Scientist: A phenylalanine near the end of a helix marks this site on phosphoenolpyruvate--glycerone phosphotransferase, from the Terrabacteria group.

The target sequence, possibly a single domain, is: MSRVGGCRASTQSRSRKEASLVGLVLVSHSEQLVAGLGAIVAQFGGSEVPVALAGGTEDGRIGTTAPRIESAIRSVLADGAEGAVVLLDFGSALLSLEVALEMLEPEDRARVRVSDAPLVEGAFLAGVQASTGASLDDVAEAARGWQSLPKVPEA

The starting minibinder, 80 residues long, is: QEERVIRELKRMAENGDSYEAIVAYIAREVPGATERALRGLRNVLKRNEGSPDMYFVAKAQFRAILRQARKRAEEEADDQ

Backbone model:
């Protein structure tokens, strides 16, 4: 009935049994940009949310590559995440992302949502919502709530 | 109701109330909040205690928790 002994010993053993959180994949032409954004998400959304970064090229230049995006998605899904929400900056990042999605098995692809939210605001909102344990669709929807967070008050 | 809570969170953060007090307040105002969400809230507020962003962080967390609780309640009402 009550698990008195479990309280003392069970603190560390629960990591594998915790419900997987929806993770984020942050895609940008800039490696430095997504690294900084990842730090923001960890600070304000919580460190338990899986976050993988796909910024820049392998040699640190401005750009995107499909294999890097694919690896980031697989990393999030491998952490036991229910799914992944992808946020991206612009332009050919979408093209690289579409190629990366084609590299995935259909079952994994079905666990991915691509967000049209602005990269910074969407990542913050999605991260905060994911930290509550929300479903994949709810996290993706939360990213789209950026319009209700004005940064500059109306006059 | 939501605006009243947000105003109170601002006062609490600006007054330097402890992160425990803010967690307790949010838990009382969102009775549908899950243990997972409240654990996350506690960890995030502790990490940001003393920061000028404490109000912003508390507000964002409250809204996410409230949204989740409302979505769960809507799903129960629509289940038939």
């Amino acid at each position: 009935m009550s698990r008195v002994g479990g309280c003392r010993a069970s603190t560390q053993s629960r990591s594998r049994k915790e419900a997987s959180l929806v993770g984020l994949v942050l895609v940008s032409h800039s490696e430095q940009l997504v690294a900084g954004l990842g730090a923001i998400v960890a600070q304000f959304g919580g460190s338990e949310v899986p976050v993988a970064l796909a910024g820049g090229t392998e040699d640190g230049r401005i750009g995107t590559t499909a294999p890097r995006i694919e690896s980031a998605i697989r990393s999030v899904l491998a952490d036991g995440a229910e799914g992944a929400v992808v946020l991206l900056d612009f332009g050919s990042a979408l093209l690289s992302l579409e190629v990366a999605l084609e590299m995935l098995e259909p079952e994994d692809r079905a666990r991915v949502r691509v967000s049209d939210a602005p990269l910074v605001e969407g990542a913050f909102l999605a991260g905060v919502q994911a930290s509550t344990g929300a479903s994949l669709d709810d996290v993706a929807e939360a990213a789209r709530g950026w319009q209700s967070l004005p940064k500059v008050p109306e006059a | 109701q939501e605006e009243r809570v947000i105003r109170e969170l601002k006062r609490m953060a600006e007054n330097g109330d402890s992160y425990e007090a803010i967690v307790a307040y949010i838990a009382r105002e969102v009775p549908g909040a899950t243990e997972r969400a409240l654990r996350g809230l506690r960890n995030v507020l502790k990490r940001n205690e003393g920061s000028p962003d404490m109000y912003f962080v508390a507000k964002a967390q409250f809204r996410a928790i409230l949204r989740q609780a409302r979505k769960r309640a809507e799903e129960e009402a629509d289940d038939q």

How do they meet?

Colleague: The binder's third and fourth helices both touch that residue, target Phe44, and the fourth continues across target Phe124, Val128, Thr132 and Asp138. All structures and binding effects here are computed estimates that only experiments could confirm. Each mutant is built on the best binder so far, the template.

Scientist: Binder Val44 rests on target Phe44, and binder Phe56 on target Phe124. How would binding shift with p.Val44Leu and p.Phe56Tyr together?

Colleague: It would likely weaken, so the template stays. Tyr56 still meets target Phe124, but Leu44 lies against target Gly46 instead of Phe44. Leucine may be too long here, though either mutation could be responsible.

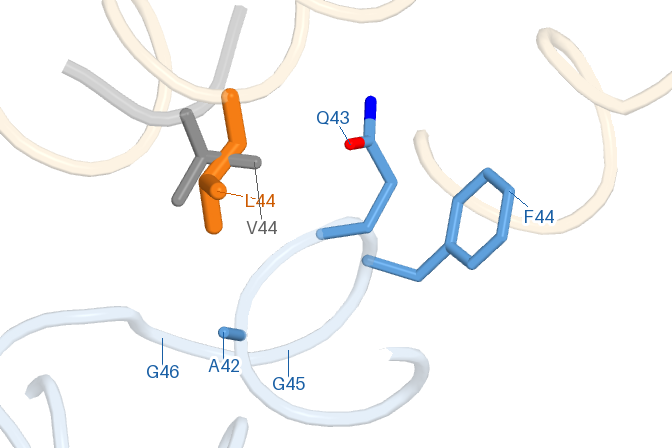
Position 44 in p.Val44Leu, old side chain gray and new orange, with target Ala42 through Gly46 in blue. Each close-up shows one of several predicted models, with close polar atoms joined by dashes; some don't hold up in repeat predictions, and the text doesn't count them.

Scientist: Binder Arg47 touches target Gln43, and binder Lys71 forms a salt bridge with target Asp138. Tell me plainly whether p.Arg47Asp with p.Lys71Arg helps or harms.

Colleague: It helps, by prediction, and both enter the template. Asp47 hydrogen-bonds through its backbone to target Gln43, while Arg71 keeps the salt bridge. Arginine's broad charged group may suit that carboxylate, but neither mutation can take the credit alone.

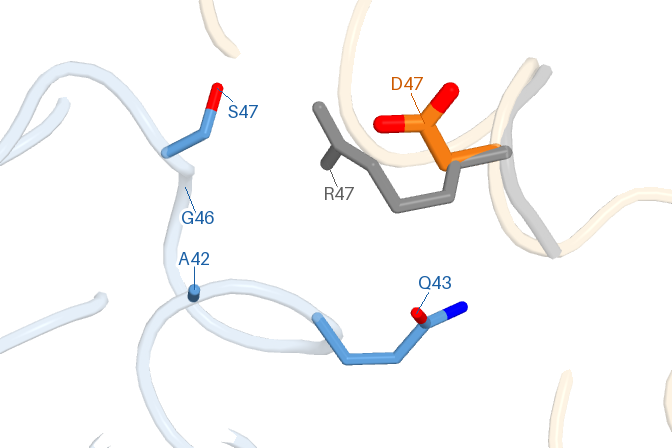
The p.Arg47Asp mutation, with target Ala42, Gln43, Gly46 and Ser47.

Scientist: How does p.Val44Leu alone fare, replacing the valine that sits on target Phe44?

Colleague: It is predicted to fare worse, and valine stays. Leucine touches target Phe44, Gly45 and Gly46, but binder Asp47 loses its hydrogen bond, and binder Gln61 loses its bond to target Phe44 and its contact with Val128. The extra bulk seems to disturb its neighbours.

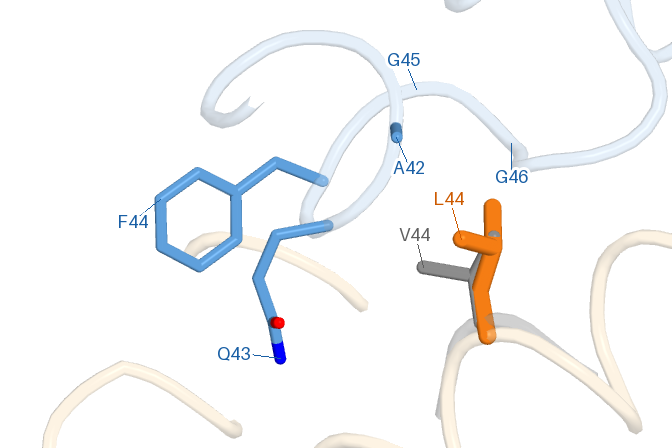
The p.Val44Leu mutation, with target Ala42 through Gly46.

Scientist: Binder Ala64 nestles against target Val128 and Gln129, its backbone hydrogen-bonded to the latter. What would p.Ala64Tyr do to binding?

Colleague: It would likely weaken greatly, so alanine remains. The mutant has no reliable modelled placement, leaving no new contacts to interpret. Presumably a ring cannot fit where a methyl group did.

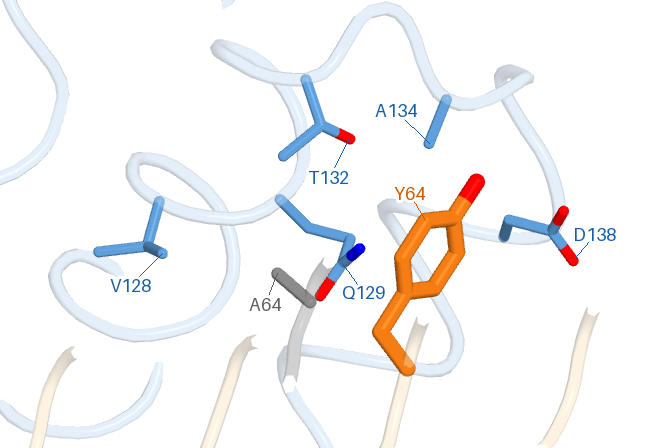
The p.Ala64Tyr mutation, with target Val128, Gln129, Thr132, Ala134 and Asp138.

Scientist: Binder Gln61 hydrogen-bonds to the target backbone at Phe44 and Gly45 and leans on Val128. Does p.Gln61Thr help or harm?

Colleague: It harms predicted binding severely and is dropped. Threonine only grazes target Val128, and the backbone bonds disappear. Its short, branched side chain probably cannot span the gap.

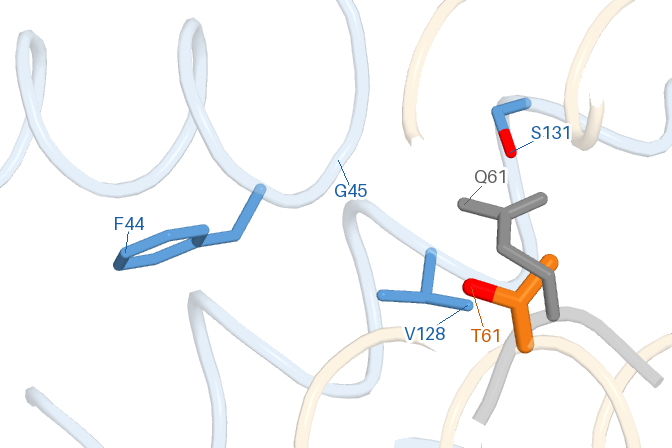
The p.Gln61Thr mutation, with target Phe44, Gly45, Val128 and Ser131.

Scientist: Binder Asn43 just brushes target Glu48. How does p.Asn43Tyr compare with the template?

Colleague: It fares worse in the predictions, so asparagine stays. Tyrosine makes fuller contact with target Glu48, and binder Arg67 gains a hydrogen bond to target Gln129. These contacts don't explain the decline.

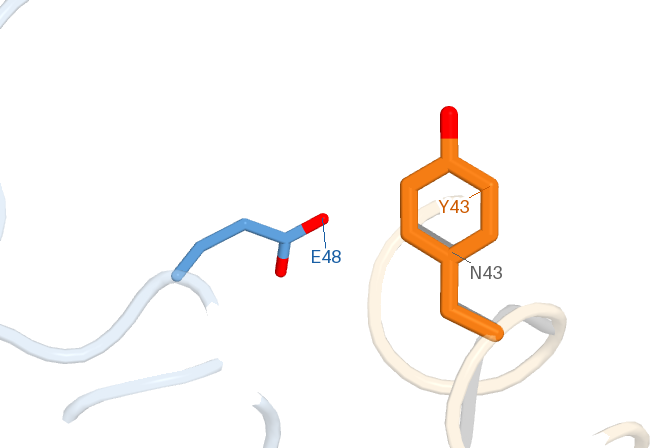
The p.Asn43Tyr mutation, with target Glu48.

Scientist: Back at binder Ala64, against target Val128 and Gln129, how would binding respond to p.Ala64His?

Colleague: It would probably weaken sharply, and the template is unchanged. Again the binder's placement is uncertain. Histidine is smaller than tyrosine, but its ring is probably still too bulky.

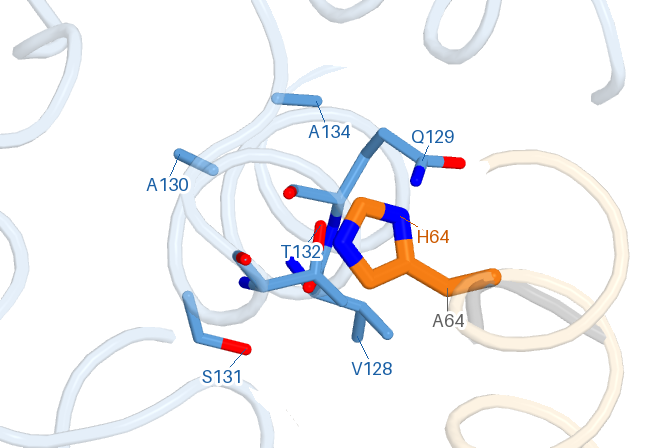
The p.Ala64His mutant laid onto the template's pose, with target Val128 through Thr132 and Ala134.

Scientist: Binder Asn43 skims target Glu48, and binder Ala60 sits on target Phe124. Is p.Asn43Asp with p.Ala60Gly helpful or harmful?

Colleague: Harmful, as modelled, so neither is kept. Asp43 puts a negative charge near target Glu48, while Gly60 loses target Phe124 and scarcely reaches Val128. Charge repulsion, lost packing or glycine's tendency to loosen helices could each contribute.

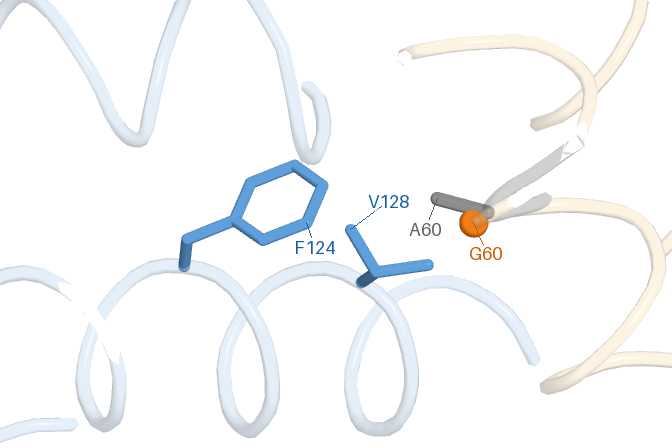
The p.Ala60Gly mutation, with target Phe124 and Val128.

Scientist: How does p.Val44His fare, given the binder valine's contact with target Phe44?

Colleague: Far worse, by prediction, and valine is retained. Histidine hydrogen-bonds to target Glu48 and the Gly45 backbone but leaves Phe44, and binder Gln61 loses its bond to that phenylalanine's backbone. As with leucine, a larger residue seems to disrupt this corner, and new polar bonds don't compensate.

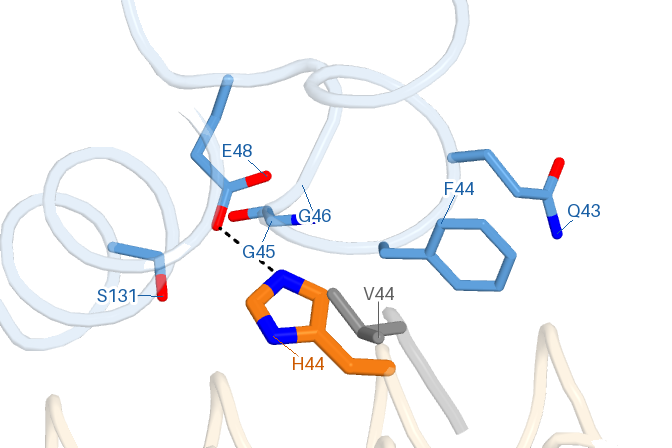
The p.Val44His mutation, with target Gln43 through Gly46, Glu48 and Ser131.

Scientist: How would binding change if p.Ala64Asn replaced the methyl group facing target Val128 and Gln129?

Colleague: It would likely fall steeply, so alanine stays. No dependable binding arrangement emerges. Even a modest amide may be too large, or too polar, for this close approach.

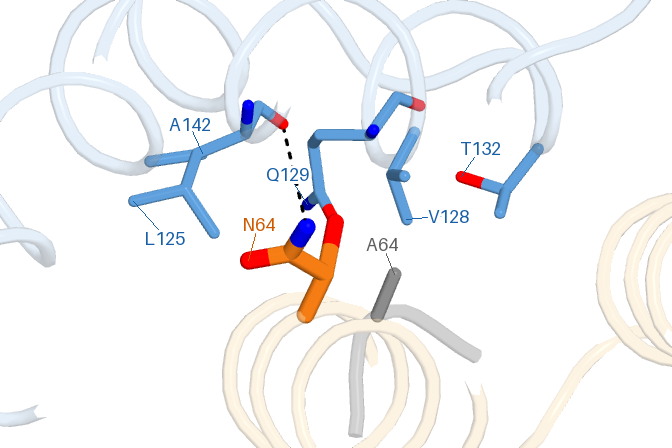
The p.Ala64Asn mutation, with target Leu125, Val128, Gln129, Thr132 and Ala142.

Scientist: Binder Gln68 touches target Thr132 and hydrogen-bonds to its backbone. Plainly, does p.Gln68His help or harm?

Colleague: It helps predicted binding and joins the template. Histidine gives up the hydrogen bond but lies across target Thr132, Gly133 and Ala134. Its flat ring probably covers this turn from helix into loop better than glutamine does.

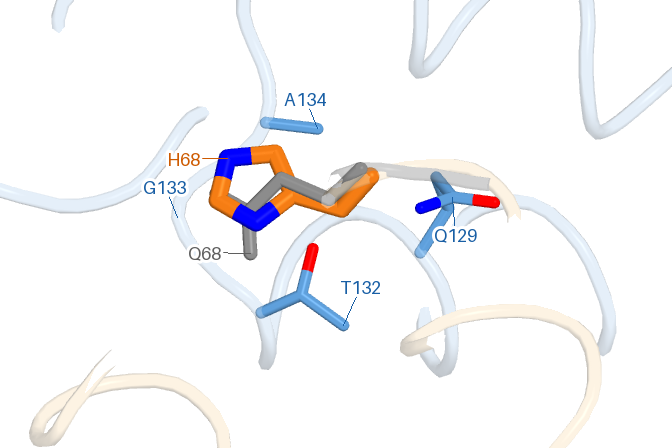
The p.Gln68His mutation, with target Gln129, Thr132, Gly133 and Ala134.

Scientist: Binder Gln61 still links the target's Phe44 and Gly45 backbone with Val128. How does the p.Gln61His mutant fare?

Colleague: It is predicted to fare better and becomes the template. Histidine keeps the bond to target Phe44 and rests against Gly45 and Val128, while binder Ala60 also gains contact with target Val128. The ring seems to supply the reach that threonine lacks, with more rigidity than glutamine.

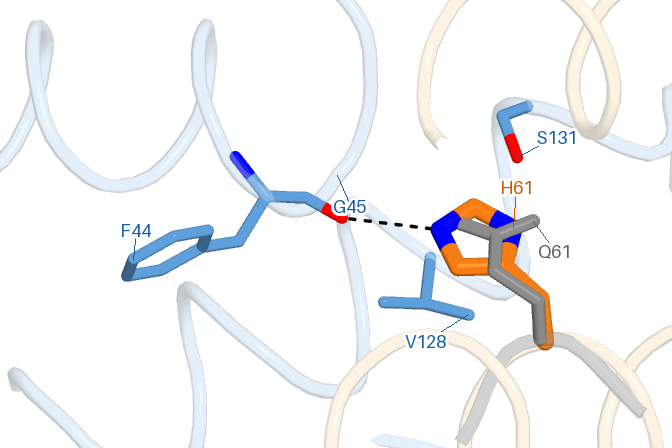
The p.Gln61His mutation, with target Phe44, Gly45, Val128 and Ser131.

Scientist: The backbone of binder Asp47 bonds to target Gln43. How would p.Asp47Glu shift binding?

Colleague: It would probably not shift, so aspartate stays. Glutamate only brushes target Gln43, and binder Arg36 picks up contact with target Thr132. That backbone bond may matter little, or its loss may be offset.

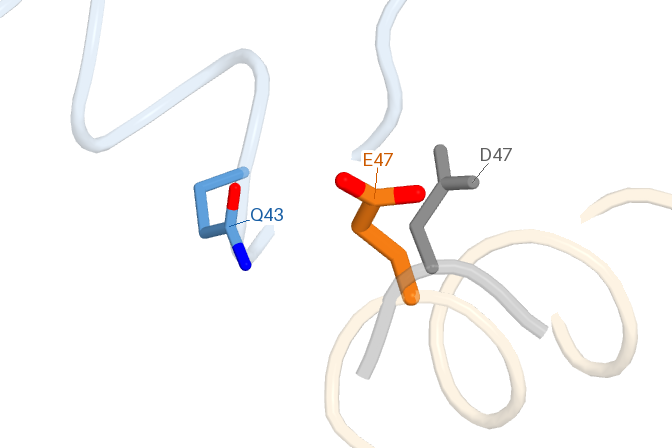
The p.Asp47Glu mutation, with target Gln43.

Scientist: Does trimming the binder valine on target Phe44, with p.Val44Ala, help or harm?

Colleague: Neither, really, in the predictions, and the template keeps valine. Alanine makes only glancing contact with target Gln43 and Phe44. Considering leucine and histidine too, avoiding crowding seems more important here than filling space.

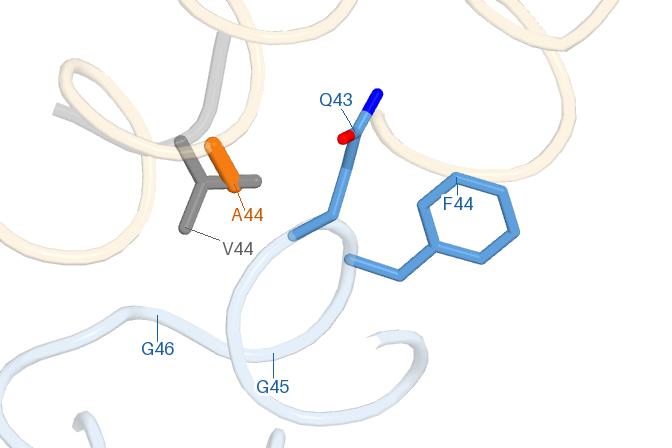
The p.Val44Ala mutation, with target Gln43 through Gly46.

Scientist: Binder Arg36 lies on target Leu21, and binder Ala60 on target Phe124 and Val128. How does p.Arg36Ser with p.Ala60Tyr compare?

Colleague: It is expected to fare worse, so both are left out. Ser36 has no lasting contact. Tyr60 reaches target Phe124, Leu125 and Leu149 and bonds to the Ser148 backbone, but leaves Val128. The cost could come from the missing arginine, the bulky tyrosine or both.

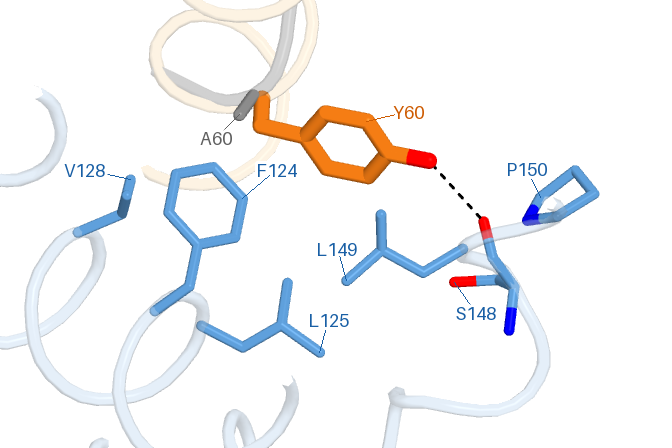
The p.Ala60Tyr mutation, with target Phe124, Leu125, Val128, Ser148 and Leu149.

Scientist: Binder Phe56 contacts target Phe124 and Leu149. What happens to binding with p.Phe56Leu?

Colleague: It would probably stay about level, and phenylalanine remains. Leucine hardly reaches either target residue, while binder Arg67 trades its bond to target Gln129 for contact with Glu141. The aromatic ring appears dispensable.

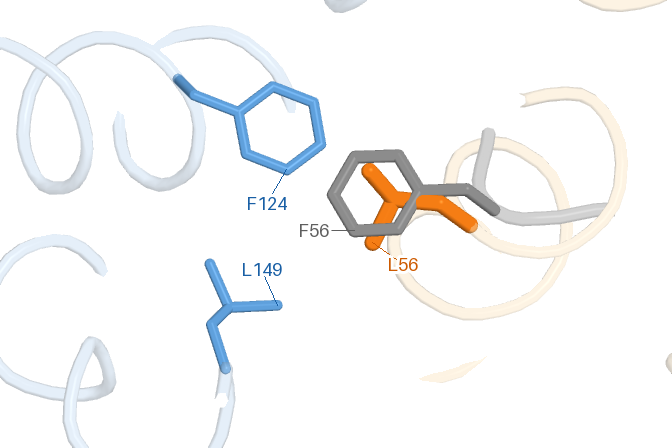
The p.Phe56Leu mutation, with target Phe124 and Leu149.

Scientist: With binder Phe56 on target Phe124 and Leu149, and binder Ala60 on target Phe124 and Val128, does p.Phe56Leu plus p.Ala60Thr help or harm?

Colleague: Neither, as computed, so the template stands. Leu56 meets target Phe124, and Thr60 preserves alanine's contacts. There seems to be room for a small branched residue, without evident benefit.

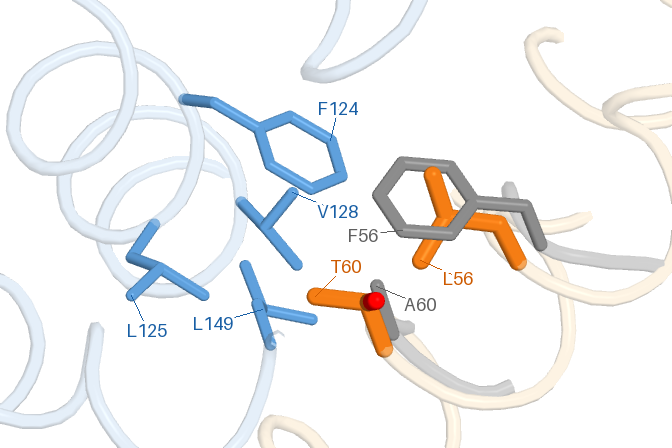
The p.Ala60Thr and p.Phe56Leu mutations, with target Phe124, Leu125, Val128 and Leu149.

Scientist: Which design is best overall?

Colleague: The one carrying p.Arg47Asp, p.Gln61His, p.Gln68His and p.Lys71Arg. It is predicted to bind far better than the starting design, with a confidently modelled interface.

Its sequence is: QEERVIRELKRMAENGDSYEAIVAYIAREVPGATERALRGLRNVLKDNEGSPDMYFVAKAHFRAILRHARRRAEEEADDQ

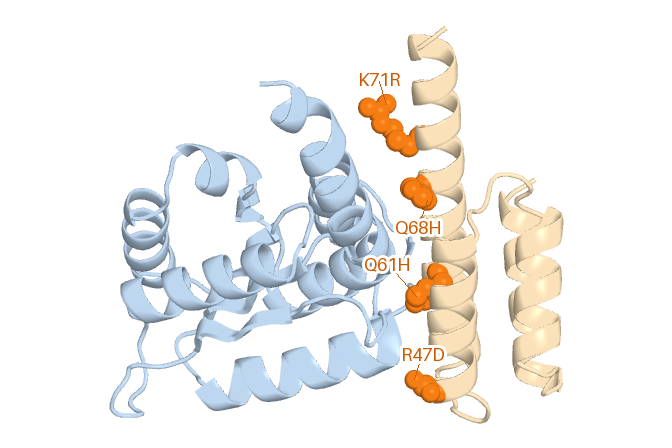
The final complex, target pale blue and binder pale orange, with side chains that differ from the start as orange spheres.

Scientist: So what does this target want from a binder?

Colleague: The predictions favor a close fit along the fourth helix: alanine at binder position 64 against target Val128 and Gln129, histidine at binder 61 to reach the target's Phe44 backbone, and histidine at binder 68 to cover target Thr132 through Ala134. They also favor binder Asp47 and Arg71 as a pair, beside target Gln43 and Asp138, with glutamate about as good as that binder aspartate.

Small residues suit binder position 44, valine or alanine, and position 60, alanine or apparently threonine, while position 56 accepts phenylalanine or leucine. Binder Asn48, Asp53 and Val57 also surround target Phe44, though no mutant tests them.

The predictions argue most strongly against enlarging binder Ala64, shortening position 61 to threonine or putting histidine at 44. Leucine at binder 44 and tyrosine at binder 43 also look unfavorable. Extra contacts alone are a poor guide, especially when they displace those already around target Phe44 and Val128.